# Editing a minibinder against an ArsR family regulator

The target is a putative ArsR family transcriptional regulator from Methanococcus voltae.

Target sequence: MQNKTTDNMDNNNPTEMFKDSEIITLLGRKSVLSTLKCLEHNGACRYVDIYNTIDVSKGTLYNNLENLVDMKLVIIKLDGRKVIYELSDCGKQILNFINKLTDYYSITNK

Starting binder: DYARYVREMVALVDEVLEEIASGEASPSDYGYSEDDVAALRRGAAVLKEMMAAGPEEVGSPRFRREARRVRHIFYIRMEDAEQ

All structures and binding outcomes here are computed predictions, and none comes from an experiment.

## Step 1: F74Y+M78R

Q: What happens when F74Y+M78R adds a hydroxyl and a positive charge to the binder's fourth helix?

A: The pair is predicted to weaken binding. Neither original residue has a steady contact with the target, and the edited binder cannot be placed with confidence, so contacts do not explain the loss. The starting design remains the running best.

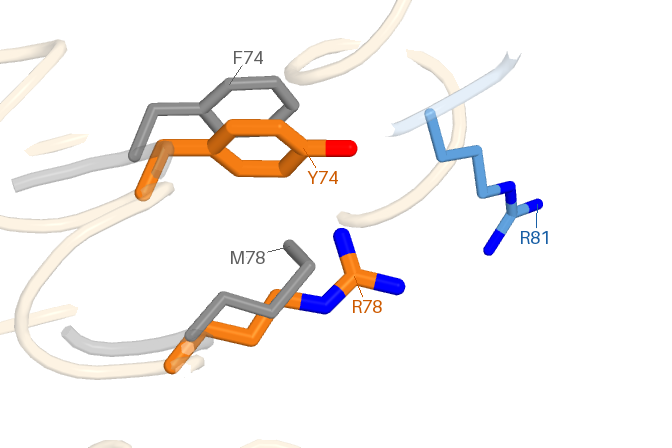
F74Y+M78R near target R81, with old side chains in gray, new ones in orange and target residues in blue. These views use one predicted model apiece and draw its polar contacts as dashes; only those that persist from model to model count as bonds in the text.

## Step 2: H72Y+F74Y

Q: How does the same helix fare with two new tyrosines, H72Y+F74Y?

A: These edits are predicted to strengthen binding, giving a new running best. Binder Y72 lies against target Y62, as the histidine did, and adds a backbone hydrogen bond with it. Binder Y74 hydrogen bonds to the backbone of target R81, presumably through the hydroxyl that phenylalanine lacks.

Elsewhere, binder Y2 and L12 pick up target V69 and L78 respectively, while binder Y75 leaves target L78 and R81. Either edit could be behind the gain.

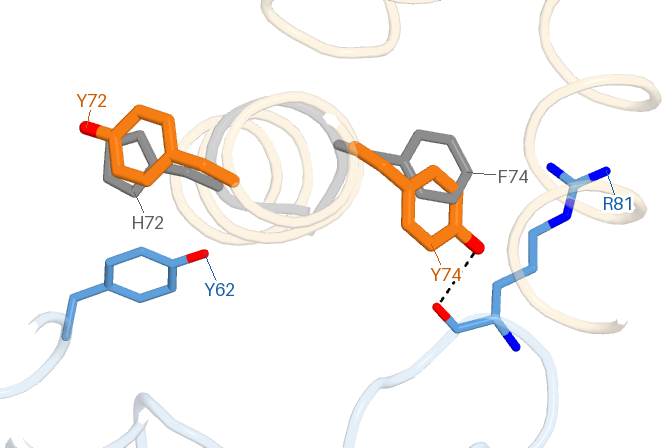
H72Y+F74Y with target Y62 and R81.

## Step 3: M9E+I76V

Q: What comes of M9E+I76V, which puts an acid in the binder's first helix and trims a side chain in its fourth?

A: Predicted binding strengthens, and both edits carry forward. Their own contacts change little: binder V76 keeps the isoleucine's packing against target Y47 and Y62, and binder E9 grazes target L78 and V83 where methionine grazed only L78. Binder Y75, however, gains contact with target Y62 and Y85. A smaller neighbor may let its ring settle there, though the valine is not tested alone.

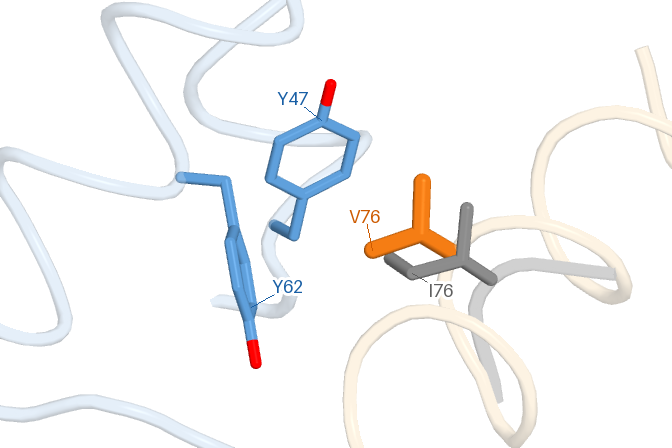
Binder edit I76V beside target Y47 and Y62.

## Step 4: E15Y+E79Y

Q: What if E15Y+E79Y turns glutamates in the first and fourth helices into tyrosines?

A: This is predicted to weaken binding sharply, so the glutamates stay. In the running best, binder E15 forms a salt bridge with target R81, while binder E79 rests against target R46 and V48 and hydrogen bonds to the V48 backbone. The variant has no reliable bound structure, but bulky neutral rings are plausibly poor substitutes for these carboxylates.

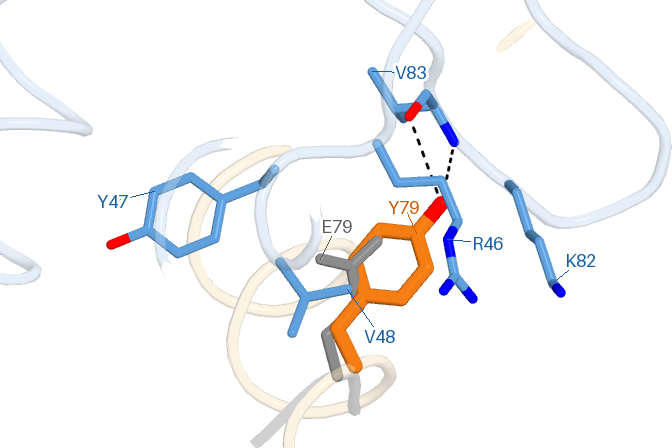
E79Y among target R46, Y47, V48, K82 and V83.

## Step 5: Y75R

Q: How does Y75R, a swap of ring for charge in the fourth helix, affect binding?

A: It is predicted to weaken binding and is dropped. Binder Y75 nestles among target Y47, Y62, V83 and Y85, with a hydrogen bond to Y85. Arginine keeps only the V83 contact and brings its positive charge near target R46. Lost packing and repulsion probably both contribute.

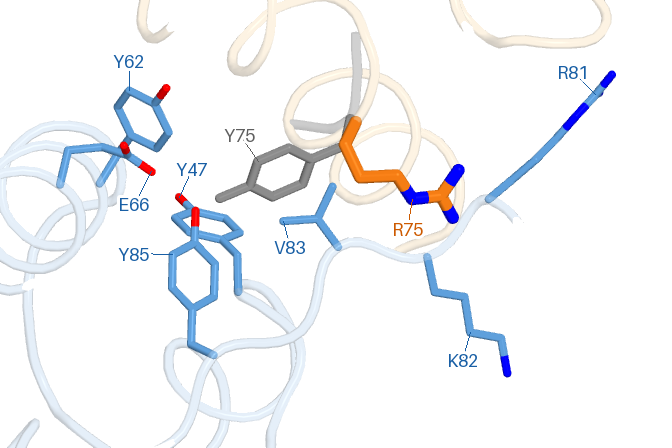
Y75R with nearby target residues, including Y47, Y62, V83 and Y85.

## Step 6: V16Y+R68S

Q: What does V16Y+R68S do by enlarging a first-helix residue and shortening a fourth-helix one?

A: Binding is predicted to weaken greatly, and neither edit is kept. Binder V16 only brushes target R81, but binder R68 is well connected, with a salt bridge to target D70, packing against E66, a hydrogen bond to N67 and a backbone hydrogen bond with Y62. Serine seems too short to span these partners, although no dependable model of the variant is available to confirm that.

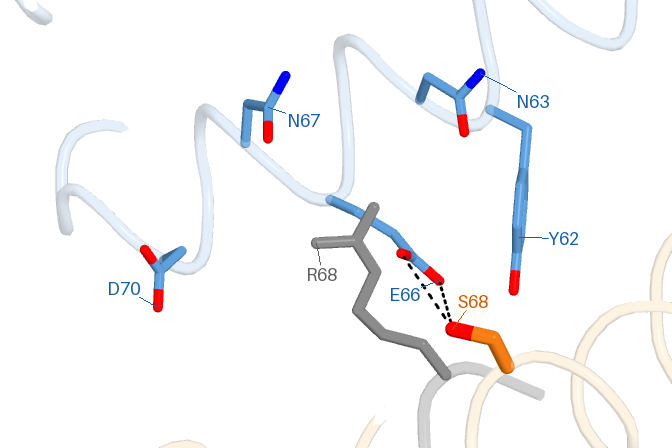
R68S facing target Y62, N63, E66, N67 and D70.

## Step 7: V46E+Y75F

Q: Where does V46E+Y75F lead, with a new acid in the second helix and a hydroxyl removed from the fourth?

A: It is predicted to strengthen binding and becomes the running best. Binder position 46 has no lasting target contact in either form. Binder F75 gives up the hydrogen bond to target Y85 but still packs with Y47, Y62, V83 and Y85, and binder Y74 now reaches target V83. This suggests that the pocket around binder position 75 mainly needs nonpolar contact.

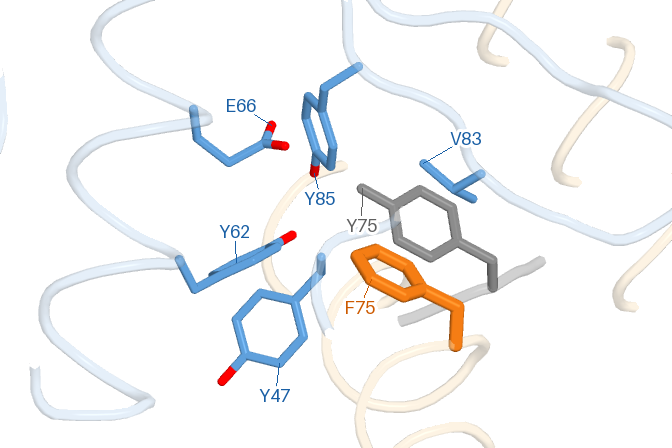
Y75F surrounded by target Y47, Y62, E66, V83 and Y85.

## Step 8: E9D+F75Y

Q: And if E9D+F75Y shortens a first-helix acid while restoring that hydroxyl?

A: The prediction is much weaker binding, so the binder keeps E9 and F75. The former lightly touches target L78 and V83, and the latter occupies the target's tyrosine-lined pocket. The variant's placement is uncertain. Since earlier designs accommodate Y75, the aspartate is a suspect, but the faint contacts at position 9 do not explain so large a loss.

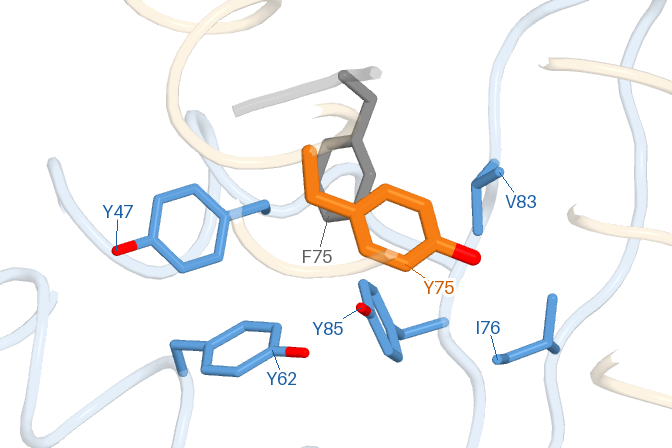
F75Y with target Y47, Y62, I76, V83 and Y85.

## Step 9: Y5N+E82Q

Q: What is the effect of Y5N+E82Q, which places an amide near each end of the binder?

A: The edits are predicted to weaken binding severely and are set aside. In the running best, binder Y5 lies across the target strand at I76, K77 and L78, and binder E82 forms a salt bridge with target R46. No convincing complex emerges for the variant. Asparagine offers far less packing surface and glutamine has no charge, so either could be costly.

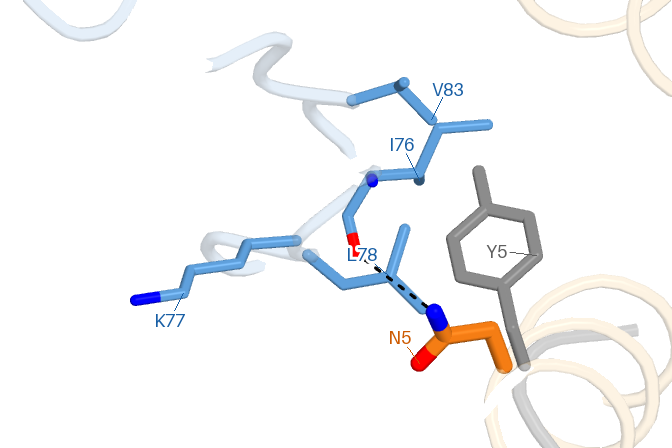
Y5N beside target I76, K77, L78 and V83.

## Step 10: E19R+Y30W

Q: How does the binder respond to E19R+Y30W, a charge reversal in the first helix and a larger ring in a loop?

A: Its predicted binding weakens steeply, leaving the running best unchanged. Both original residues hold target R81, binder E19 by a salt bridge and binder Y30 by a hydrogen bond. The new arrangement is too uncertain to read, but an arginine would likely repel R81, and tryptophan has no hydroxyl to offer it.

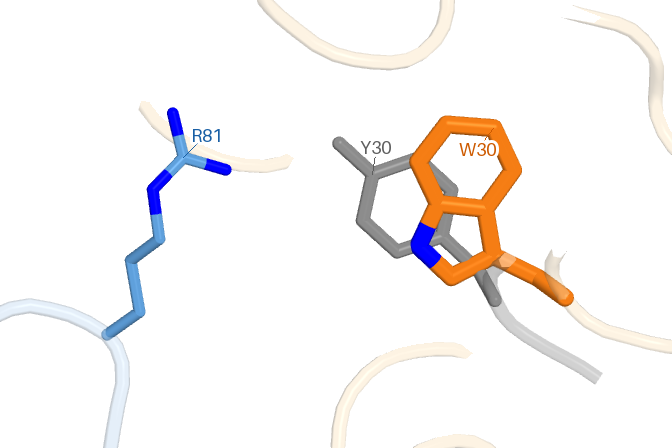
Y30W next to target R81.

## Step 11: E8Q

Q: What does removing a first-helix charge with E8Q do?

A: Predicted binding stays about the same, and the edit is not adopted. Glutamate and glutamine alike just skim target L78, so the charge at this peripheral position appears to matter little.

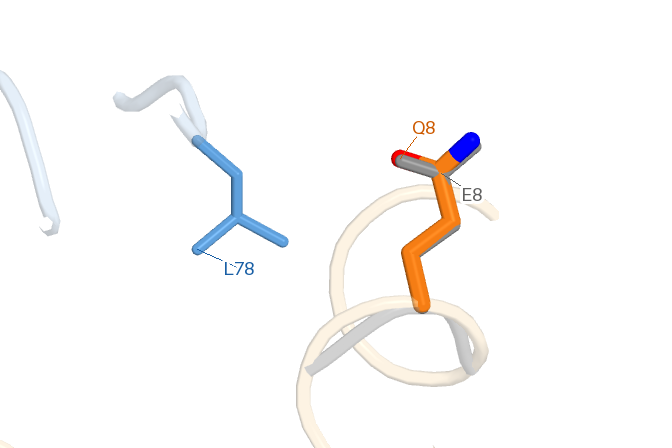
E8Q near target L78.

## Step 12: F75V

Q: What follows when F75V trades a fourth-helix ring for a small branched side chain?

A: Valine is predicted to strengthen binding and joins the running best. Binder V75 still packs against target Y47 and V83 but loses the ring's contacts with Y62 and Y85. Reduced contact does not itself explain a gain. One possibility is that a compact nonpolar group lets the helix sit more comfortably, which would also fit the poor showing of long, charged arginine here.

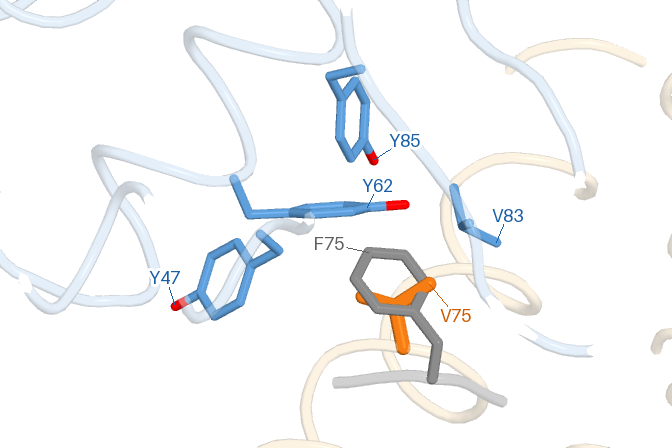
F75V with target Y47, Y62, V83 and Y85.

## Step 13: E9M+Y74L

Q: How do the nonpolar replacements E9M+Y74L fare in the first and fourth helices?

A: They are predicted to weaken binding substantially and are discarded. Binder M9, like the glutamate, makes only glancing contact with target L78. Binder L74 loses both the tyrosine's hydrogen bond to the target R81 backbone and its packing against V83. Binder R68 also lets go of target N67, and binder R71 stops packing against target Y62 and E66, suggesting a disturbance along the helix.

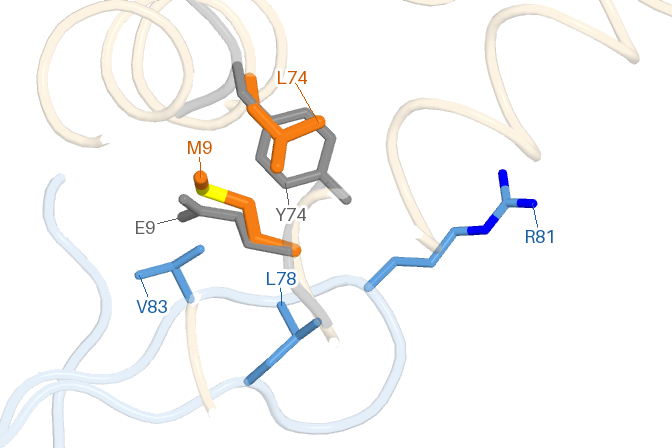
E9M+Y74L with target L78, R81 and V83.

## Step 14: D80Y+E82D

Q: What about D80Y+E82D, at the far end of the fourth helix?

A: Weaker binding is predicted, and the running best stands. Binder Y80 still leans on target K58 but cannot make the aspartate's salt bridge to it. Binder D82 hardly reaches target R46, the salt bridge partner of the longer glutamate. Charge pairing seems to be lost with no new packing to compensate.

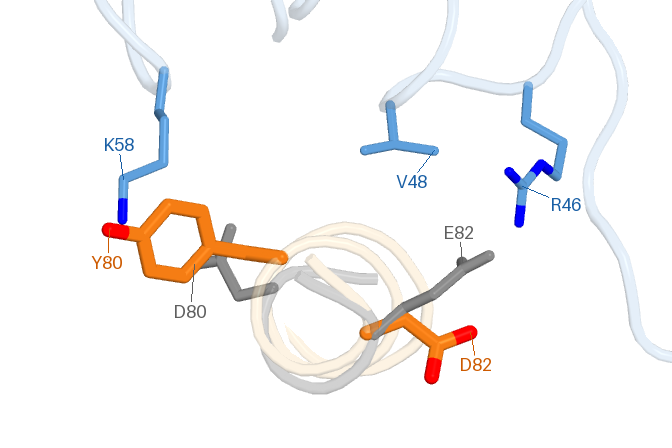
D80Y+E82D near target R46, V48 and K58.

## Step 15: M78R+D80L

Q: In the same stretch of helix, what does M78R+D80L bring?

A: This combination is predicted to strengthen binding, and both edits are kept. Binder L80 gives up the salt bridge to target K58 but packs against Y47 and Y51 as well as K58. Binder R78 hydrogen bonds to the target R81 backbone, where methionine had no stable contact, and binder E79 gains a hydrogen bond to the target Y47 backbone.

Broader packing may repay the lost charge in a way that tyrosine at position 80 does not. M78R also appears in the unfavorable first step, so its own contribution is unclear.

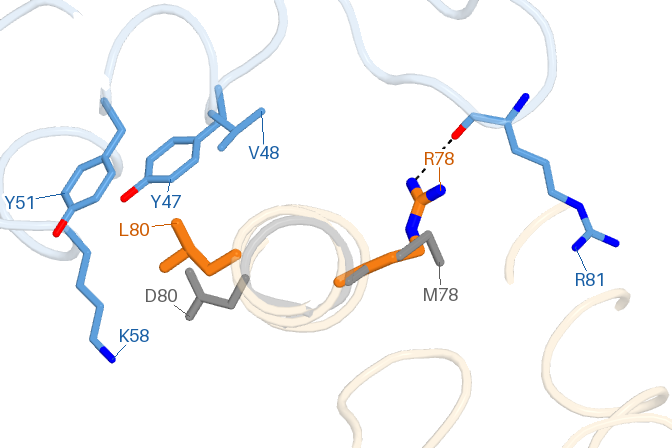
M78R+D80L with target Y47, V48, Y51, K58 and R81.

## Step 16: E9M+Y74F

Q: What happens when E9M+Y74F returns two binder positions to their starting residues?

A: The reversal is predicted to weaken binding markedly and is not retained. Binder M9 again only grazes target L78. Binder F74 keeps a ring but loses the hydrogen bond to the target R81 backbone and the packing against V83. Together with step 13, this points to the tyrosine hydroxyl, although both variants include E9M, which may share the blame.

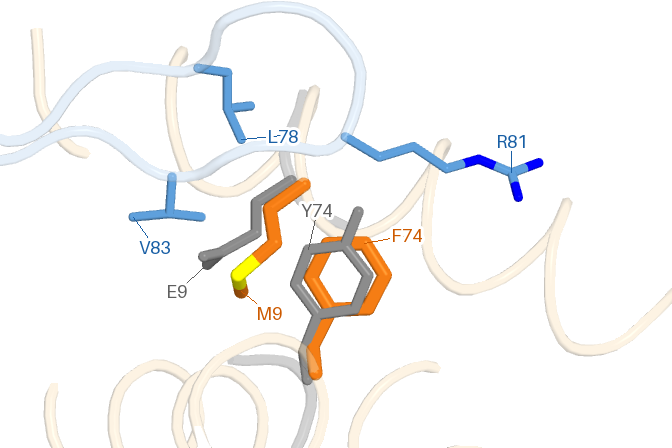
E9M+Y74F beside target L78, R81 and V83.

## Step 17: R64Q+E79T

Q: What results from R64Q+E79T, which removes opposite charges from the fourth helix?

A: Modeled binding becomes far weaker, so both charges stay. Binder Q64 avoids the arginine's closeness to the positive target K72, but its link to target D70 drops from salt bridge to hydrogen bond. Binder T79 still touches target V48, yet loses R46 and the hydrogen bonds to the Y47 and V48 backbone, probably for lack of reach. Its binder neighbors R78 and L80 lose contacts too.

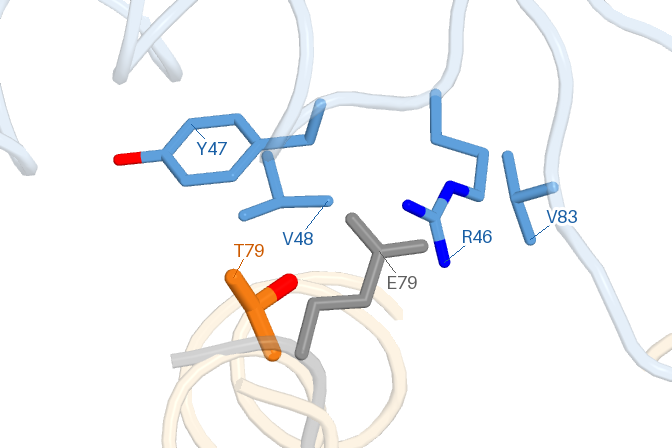
E79T among target R46, Y47, V48 and V83.

## Step 18: R71F+E79D

Q: How does R71F+E79D play out, with a new ring and a shorter acid in the fourth helix?

A: It is predicted to weaken binding by a wide margin, and the running best holds. Binder R71 packs against target Y62, E66 and I76 and forms a salt bridge with E66. Phenylalanine instead sits among target Y47, Y62 and Y85. Binder D79 keeps its charge and its contact with target R46 and V48, but loses the backbone hydrogen bonds. Length therefore seems to matter at position 79, though the lost salt bridge could also account for the result.

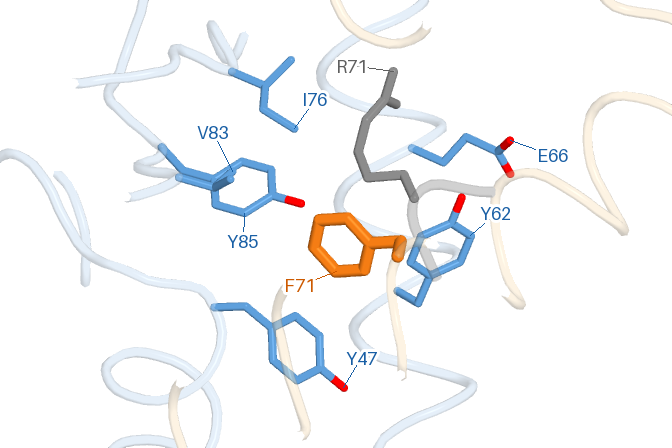
R71F with target Y47, Y62, E66, I76, V83 and Y85.

## The resulting design

The best design overall comes from step 15 and carries M9E+V46E+H72Y+F74Y+Y75V+I76V+M78R+D80L. It is predicted to bind far more strongly than the starting binder, with a confidently modeled interface.

Final binder: DYARYVREEVALVDEVLEEIASGEASPSDYGYSEDDVAALRRGAAELKEMMAAGPEEVGSPRFRREARRVRYIYVVRRELAEQ

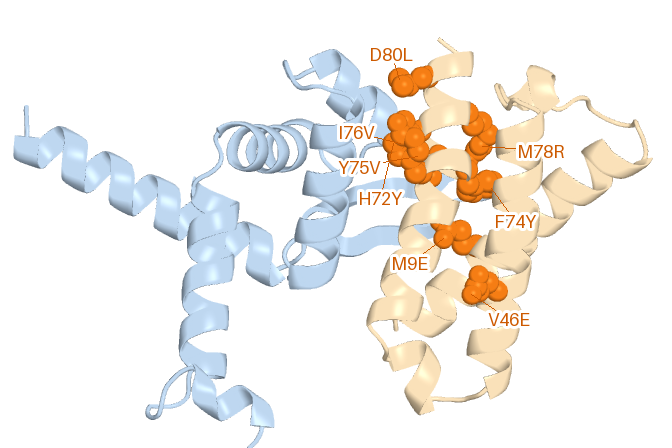
The whole final complex, with the target in pale blue, the binder in pale orange and side chains that differ from the start as orange spheres.

## What this target wants from a binder

The predictions favor an interface carried by the binder's fourth helix, with modest nonpolar side chains at its center. Binder V75, V76 and L80 together cover target Y47, Y51, Y62 and V83, and binder Y72 adds a ring against Y62. At position 75, where single edits give the clearest evidence, valine is preferred to phenylalanine, and arginine is best avoided.

Around that center, the favored polar side chains are long enough to reach specific partners. Binder R64, R68 and R71 meet the target's acidic E66 and D70, and binder E82 pairs with target R46. Binder E79 bonds to the target backbone at Y47 and V48, which neither threonine nor aspartate manages.

Target R81 is the other focus, held by binder E15, E19 and Y30 and, at its backbone, by binder Y74 and R78. Nearby, the ring of binder Y5 covers the target strand from I76 to L78. The predictions generally disfavor shortening these anchors, removing their charges or hydroxyls, or replacing binder E9, though that evidence comes from paired edits and leaves each residue's share uncertain.